User: The target is a PqqD family protein from Alphaproteobacteria.

Target sequence: MRGYTMDRFDPATLIASDPEVVGCTLGDGSALLNLRTNIYYSLNEVGSFVWNAVGEPVPFAHLVERVCTQFGAPAEVVESDLTHLVRKLDAAGLVQCTLQ

Starting nanobody sequence: EVQLVESGGGLVQPGGSLRLSCAASGRGFRFRPHAWYRQAPGKGRELVAGIDVRGRTNYADSVKGRFTISRDNAKNTLYLQMNSLRPEDTAVYYCAAAEPVSFYRDPSGEGEWDYWGQGTLVTVSS

The two are predicted to dock like this:
Amino acid sequence: MRGYTMDRFDPATLIASDPEVVGCTLGDGSALLNLRTNIYYSLNEVGSFVWNAVGEPVPFAHLVERVCTQFGAPAEVVESDLTHLVRKLDAAGLVQCTLQ
Amino acid sequence: EVQLVESGGGLVQPGGSLRLSCAASGRGFRFRPHAWYRQAPGKGRELVAGIDVRGRTNYADSVKGRFTISRDNAKNTLYLQMNSLRPEDTAVYYCAAAEPVSFYRDPSGEGEWDYWGQGTLVTVSS
Repeated sequence: MRGYTMDRFDPATLIASDPEVVGCTLGDGSALLNLRTNIYYSLNEVGSFVWNAVGEPVPFAHLVERVCTQFGAPAEVVESDLTHLVRKLDAAGLVQCTLQ
Repeated sequence: EVQLVESGGGLVQPGGSLRLSCAASGRGFRFRPHAWYRQAPGKGRELVAGIDVRGRTNYADSVKGRFTISRDNAKNTLYLQMNSLRPEDTAVYYCAAAEPVSFYRDPSGEGEWDYWGQGTLVTVSS
């Protein structure tokens, strides 16, 4: 039985963009195309920052730190919000999450 | 989960002012763009004002110079200050919010908003 999406990511979980997803800048955000599904996605400024940060594999804890610094938000708020964002990206097949 | 609850609507005379509030529950308020929409009786829902994650604002031409959108990240609350009200501003006002990632559908349509409040009625009449 799988865990439900309410669980936190392990801080060491590596988050990386999926190689079959292409993106481009669109205004202050990004537009993404999942080549496996042919579904397009729109990212706002926060989503775009996260997408760019995971261009190379990054531990979840480090991603939290970068978002906190970039947007001036408390870590506990960012961790929860970022968990939800990364899970949406994962469900859409846009990122790969790997626990090492 | 996010819930949006509008308040502050009511009856006001032409030329008057009213301030609407939208209380957001849940986390992530700072990461979301927000907007106010309105729907007059028998008409479609139209954008009134928007505010992005950096606080940059945009307004419908019909309200520019009279309405001001703002937010308070500490209180998770979105505001719409409405001045110089006119009878044509009579409508149900809705607040809306979007997630940082969503399906790309219509760049200018209502499909860009993931959460909506139930609305608050503003009536501008003598």

Every structure and effect here is predicted, and none is measured.

Numbering sequentially along each chain, does S102Y reduce the binder's affinity for the target?

Expert: Ser102, in the binder's CDR3, makes a backbone-to-backbone hydrogen bond with target Ser42. Predicted affinity does decrease with the change. The mutant has no reliable pose, so it is only an inference that the ring is too bulky beside the paired backbones. The starting design remains the parent sequence.

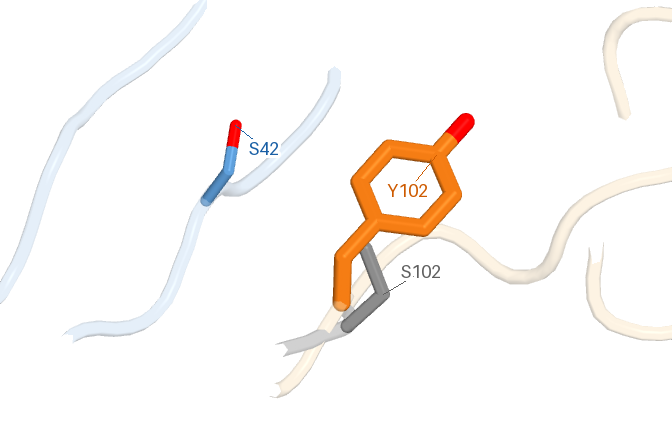
S102Y beside target Ser42, with the old side chain gray, the new one orange and target residues blue. Each close-up shows one of several predicted models, with close polar atoms joined by dashes; the text follows the consensus of the predictions, so the two can differ.

User: True or false: the F103E mutant would outperform the parent sequence in binding the target.

Expert: Phe103 in CDR3 rests against target Ile39 and Tyr41. True, the mutant is predicted to outperform it by far. Glutamate keeps both contacts, while binder Arg27 gains a hydrogen bond to the backbone of target Asp7 and binder Val53 leaves target Glu45. The site may suit a polar side chain better than a ring, though the contacts hardly explain so large a gain. F103E is carried forward.

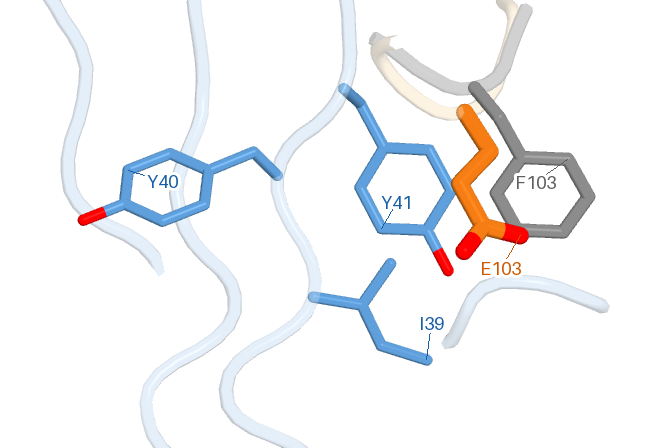
F103E with target Ile39, Tyr40 and Tyr41.

User: Do F29K and R54H together make this a better or a worse binder?

Expert: Phe29 in CDR1 only grazes target Asp81, while Arg54 in CDR2 lies against target Glu45 and forms a salt bridge with it. The prediction is a far worse binder, with no dependable pose. Histidine, being mostly uncharged, would probably lose the bridge, but either change could be responsible. Neither is kept.

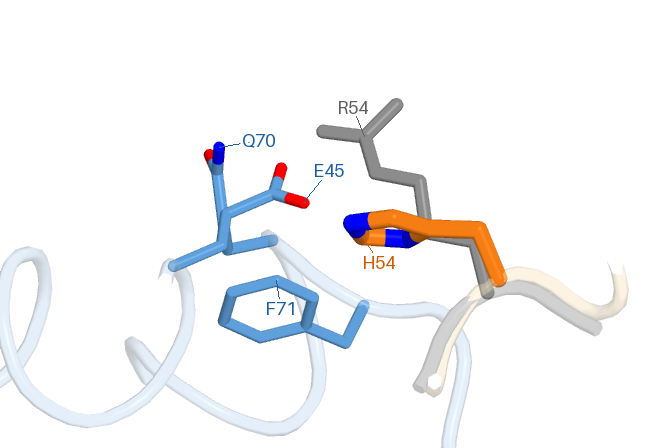
R54H laid onto the parent's pose, with target Glu45, Gln70 and Phe71.

User: How's binding affected by E99M?

Expert: Glu99 in CDR3 hydrogen-bonds to target His84 and touches both it and Lys88. Predicted binding suffers greatly, and the parent sequence stays. The mutant cannot be placed with confidence, but methionine lacks the carboxylate that plausibly suits these polar, basic neighbors.

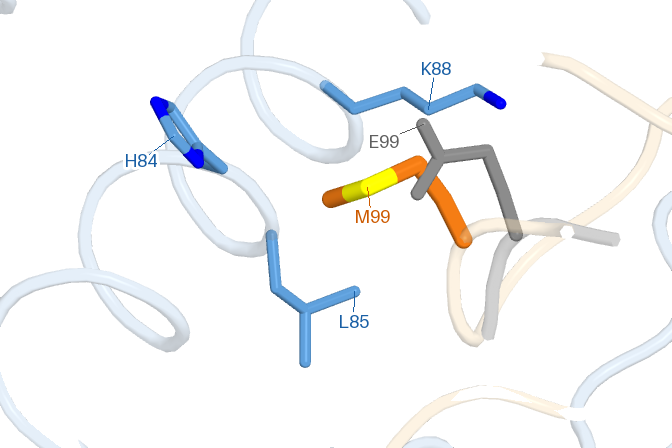
E99M with target His84, Leu85 and Lys88.

User: Is E103Y tolerated without loss of affinity?

Expert: Binder Glu103 sits against target Ile39 and Tyr41. Predicted affinity is lost with the change, so glutamate stays. Tyrosine touches the same residues, leaving the contacts uninformative, but the result echoes phenylalanine and suggests that aromatic rings are unwelcome here.

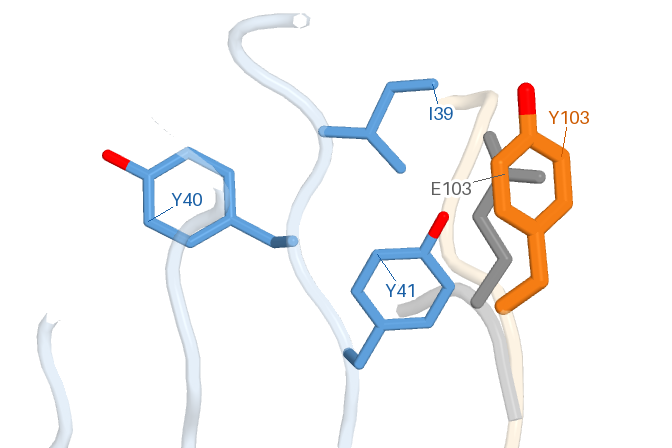
E103Y with target Ile39, Tyr40 and Tyr41.

User: Do F29K and V53Y reduce affinity?

Expert: Binder Phe29 brushes target Asp81, and Val53 in CDR2 leans on target Val46. Yes, predicted affinity falls sharply, and both changes are dropped. No trustworthy pose emerges. Tyrosine may crowd a space that fits valine, but F29K has also appeared in another much poorer mutant and could be the cause.

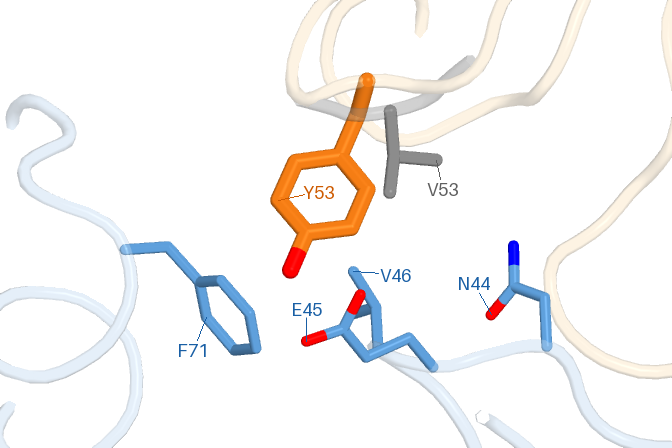
V53Y with target Asn44, Glu45, Val46 and Phe71.

User: True or false: a mutant with P33D and Y104I would outperform the parent sequence.

Expert: Pro33 in CDR1 lightly touches target Asn44, and Tyr104 in CDR3 rests on target Tyr40, their backbones hydrogen-bonded. True, it is predicted to bind far better. Binder Ile104 keeps those contacts and adds target Tyr41 and Ser42, while binder Asp33 still only skims target Asn44. Binder Val101 gains target Leu85, and binder Arg27 loses its bond to target Asp7. Branched isoleucine may fit this strand more closely, although the credit cannot be divided. Both changes join the parent sequence.

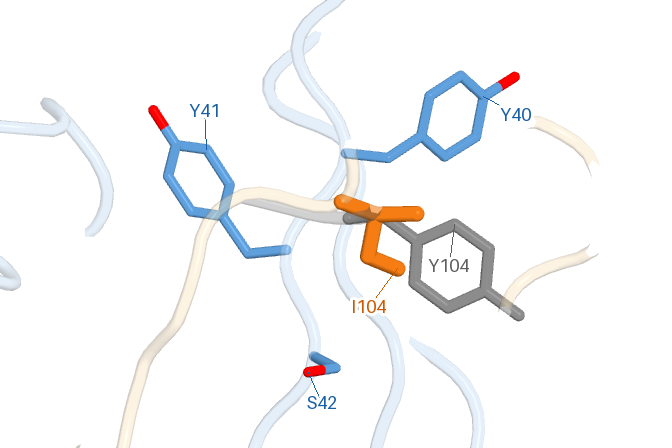
Y104I with target Tyr40, Tyr41 and Ser42.

User: Would F31Y with R56N give a better or a worse binder?

Expert: Phe31 in CDR1 nestles among target Val46, Val67, Val78 and Asp81, its backbone bonded to Asn44. Arg56 in CDR2 forms salt bridges with target Asp28 and Glu45. A worse binder is predicted, so neither change is kept. Binder Tyr31 loses target Val67 and Val78, and binder Asn56 makes no lasting contact. Binder Gly28 also loses its bond to target Asp81, though binder Val53 and Pro100 gain some packing. A hydroxyl in a greasy pocket and the missing charge could both hurt.

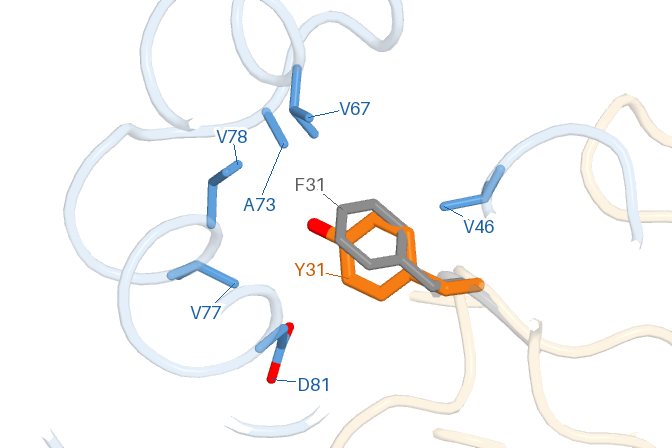
F31Y with target Val46, Val67, Ala73, Val77, Val78 and Asp81.

User: How's binding affected by F31Y with I104L?

Expert: Binder Phe31 occupies that valine-lined pocket, and binder Ile104 lies along target Tyr40, Tyr41 and Ser42. The predicted effect is negative, and the parent sequence stands. Leucine preserves isoleucine's contacts, whereas tyrosine again loses target Val67 and Val78. Binder Arg30 and Arg54 also slip off target Ala73 and Phe71, respectively. The hydroxyl is the likelier culprit, though it is not tested alone.

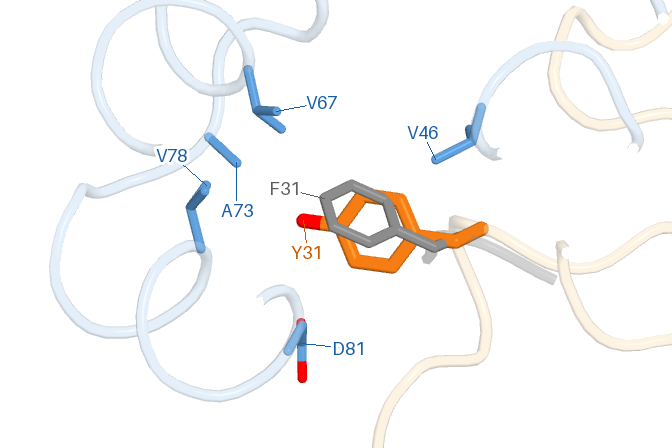
F31Y with target Val46, Val67, Ala73, Val78 and Asp81.

User: Are E99Y and P100F tolerated without loss of affinity?

Expert: Binder Glu99 bonds to target His84 and touches Lys88. Binder Pro100 pairs its backbone with target Asn44 and rests on Leu85. No, much of the predicted affinity is lost, and the pair is dropped. Binder Tyr99 now bonds to target Asp81, touches His84 and leaves Lys88. Binder Phe100 keeps proline's contacts and adds target Val46 and Asp81. As with E99M, losing the carboxylate may be costly, though adjacent rings could also strain the loop.

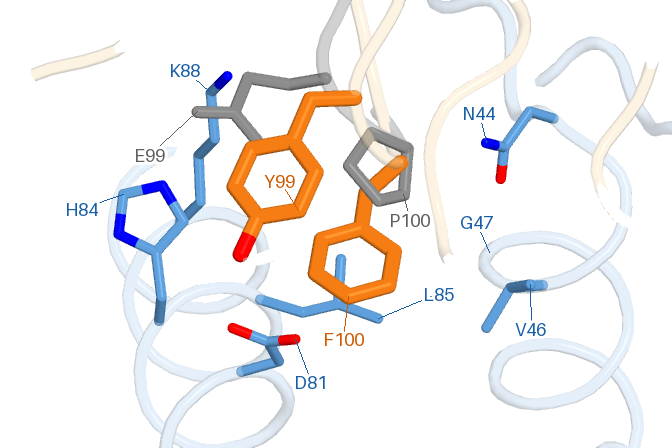
P100F and E99Y with target Asn44, Val46, Gly47, Asp81, His84, Leu85 and Lys88.

User: Do E103P and D106G reduce affinity?

Expert: Binder Glu103 touches target Ile39 and Tyr41, while Asp106, also in CDR3, has no persistent partner. No, predicted affinity seems steady, and the parent sequence is unchanged. Proline retains only target Tyr41, and binder Arg27 regains its bond to target Asp7. A negative charge at binder position 103 therefore seems dispensable.

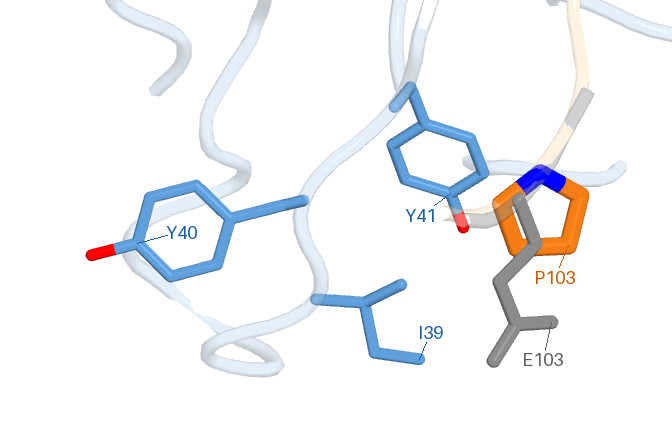
E103P with target Ile39, Tyr40 and Tyr41.

User: True or false: G28S with R54L would outperform the parent sequence.

Expert: The backbone of Gly28 in CDR1 bonds to target Asp81. Binder Arg54 lies against target Glu45 and Phe71, with a salt bridge to the former. False, the two are predicted to tie, so the parent stays. Serine keeps the backbone bond and adds packing and another hydrogen bond with target Asp81. Leucine keeps the packing without the bridge. Either that bridge matters little, or new contacts, including some from binder Val53, Pro100 and Val101, offset its loss.

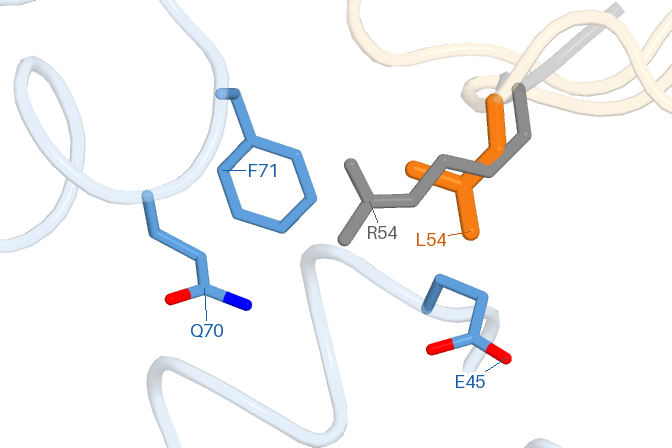
R54L with target Glu45, Gln70 and Phe71.

User: Does S102T make a better or a worse binder?

Expert: Binder Ser102 pairs its backbone with target Ser42. Predicted binding stays comparable, and the change is not adopted here. Threonine preserves the bond, and binder Arg30 picks up target Val77. Unlike tyrosine, this small side chain apparently fits.

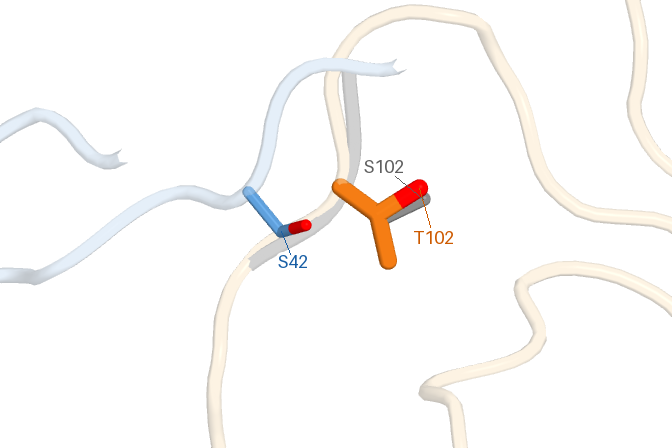
S102T with target Ser42.

User: How's binding affected by S102T with E112L?

Expert: Binder Ser102 has that same backbone bond, and Glu112 in CDR3 makes no stable contact with the target. The predicted effect is positive, and both changes enter the parent sequence. Threonine keeps the bond, leucine just reaches target Ser42, and the backbone of binder Val101 gains a hydrogen bond to target Lys88. Since S102T alone ties, E112L seems to supply the gain, by itself or together with threonine. Removing a negative charge might help, as so faint a contact explains little.

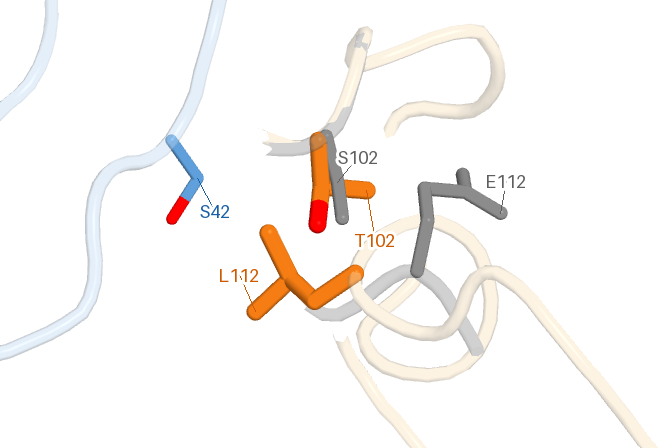
S102T and E112L with target Ser42.

User: Are R54I and V101W tolerated without loss of affinity?

Expert: Binder Arg54 bridges to target Glu45 and touches Phe71. Binder Val101 sits among target Tyr41, Leu43, Leu85, Lys88 and Leu89. No, predicted affinity drops, and neither is kept. Tryptophan reaches target Leu32, Gly47, Trp51 and Leu94 but gives up Tyr41, Leu85 and Lys88. Isoleucine holds only target Phe71, and binder Arg56 loses its bridge to target Asp28. The large ring may displace the binder, though the lost bridges could matter too.

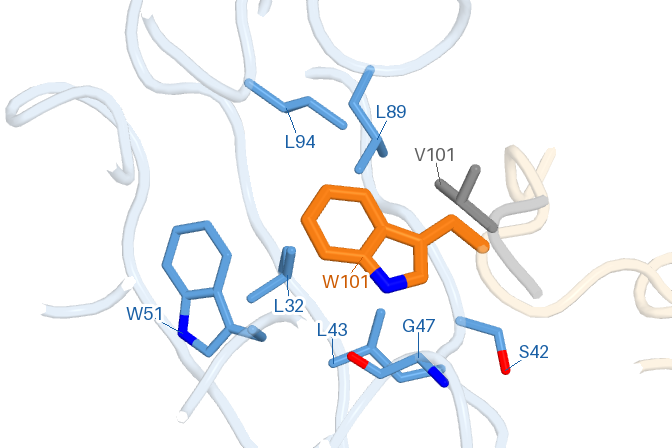
V101W with target Leu32, Ser42, Leu43, Gly47, Trp51, Leu89 and Leu94.

User: Do G28I and R30S reduce affinity?

Expert: Binder Gly28 bonds through its backbone to target Asp81, and Arg30 in CDR1 skims target Ala73, Pro74 and Val77. Yes, computed affinity decreases, so the parent sequence stays. Serine hydrogen-bonds to target Asp81, but isoleucine loses the backbone bond and scarcely reaches that residue. Bulk at binder position 28 may prevent the close approach that glycine and serine allow.

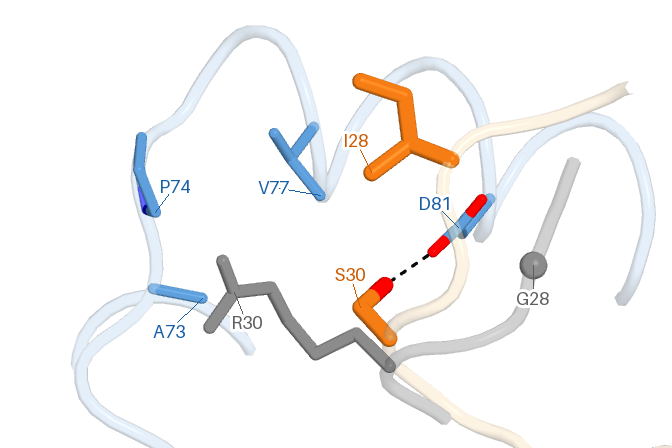
R30S and G28I with target Ala73, Pro74, Val77 and Asp81.

User: True or false: G28K with I104Y would outperform the parent sequence.

Expert: Binder Gly28 bonds to target Asp81, and binder Ile104 spans target Tyr40, Tyr41 and Ser42. False, the mutant is predicted to underperform and is set aside. Lysine loses the backbone bond and forms no salt bridge, although binder Phe29 and Arg30 gain contacts with target Asp81. Tyrosine again engages only target Tyr40. Both losses match earlier patterns, so either may contribute.

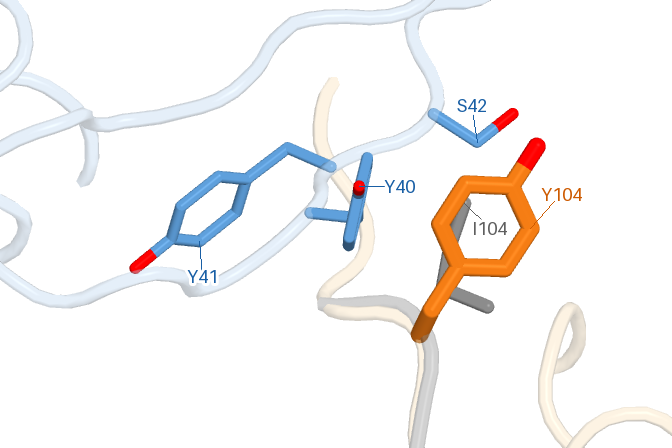
I104Y with target Tyr40, Tyr41 and Ser42.

User: Do P100I and E103R make a better or a worse binder?

Expert: Binder Pro100 engages target Asn44 and Leu85, and binder Glu103 touches target Ile39 and Tyr41. Predicted binding is comparable, so the parent sequence remains. Those contacts survive and isoleucine adds target Val46, while binder Phe31 loses target Val67. Even a reversed charge at binder position 103 seems acceptable, suggesting that the earlier gain comes from removing the aromatic ring.

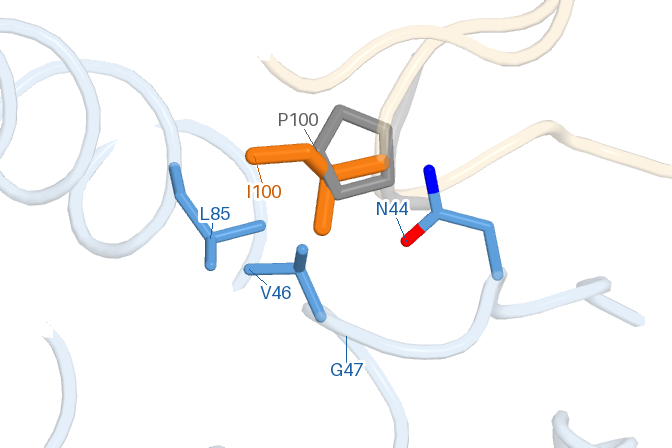
P100I with target Asn44, Val46, Gly47 and Leu85.

User: How's binding affected by V53K with R56H?

Expert: Binder Val53 rests on target Val46, and binder Arg56 bridges to target Asp28 and Glu45. The predicted effect is strongly negative, and neither change is kept. Lysine touches target Val46 and Phe71, but histidine finds no regular partner, and binder Val101 loses its bond to target Lys88. The missing salt bridges are a plausible cause, as is a charge placed against a hydrophobic surface.

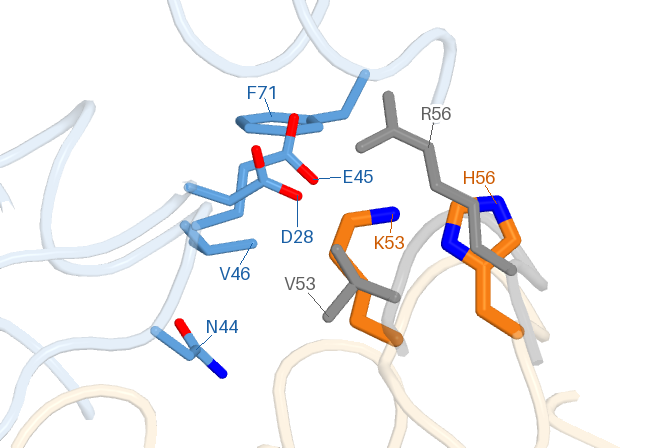
V53K and R56H with target Asp28, Asn44, Glu45, Val46 and Phe71.

User: Which design is best overall, and what does this target want from a binder?

Expert: The best carries P33D, S102T, F103E, Y104I and E112L, and is predicted to bind far better than the start, with a confidently modelled interface.

Final sequence: EVQLVESGGGLVQPGGSLRLSCAASGRGFRFRDHAWYRQAPGKGRELVAGIDVRGRTNYADSVKGRFTISRDNAKNTLYLQMNSLRPEDTAVYYCAAAEPVTEIRDPSGEGLWDYWGQGTLVTVSS

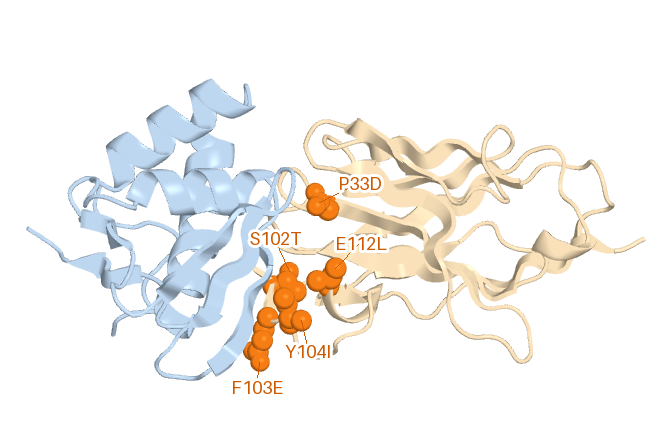
The whole final complex, with the target pale blue, the binder pale orange and side chains that differ from the start as orange spheres.

The predictions favor a CDR3 whose backbone, at positions 100, 102 and 104, pairs with target Asn44, Ser42 and Tyr40. Along that stretch of the binder they favor glutamate at 99, proline or perhaps isoleucine at 100, a compact valine at 101 among the target's leucines, serine or threonine at 102, a nonaromatic residue at 103 and isoleucine at 104. Farther along, leucine is preferred to glutamate at 112.

In the binder's other loops, they favor glycine or serine at 28 beside target Asp81, phenylalanine at 31 in the valine-lined pocket, valine at 53 against target Val46, and arginine at 56 for target Asp28 and Glu45. Binder position 54 seems able to work through packing on target Glu45 and Phe71, with or without a charge.

Many of these preferences rest on paired changes and are tentative. With that caution, the predictions favor avoiding aromatic rings at binder positions 101 to 104, bulk at 28, lysine at 29, a hydroxyl on the ring at 31, and the loss of Glu99 or Arg56.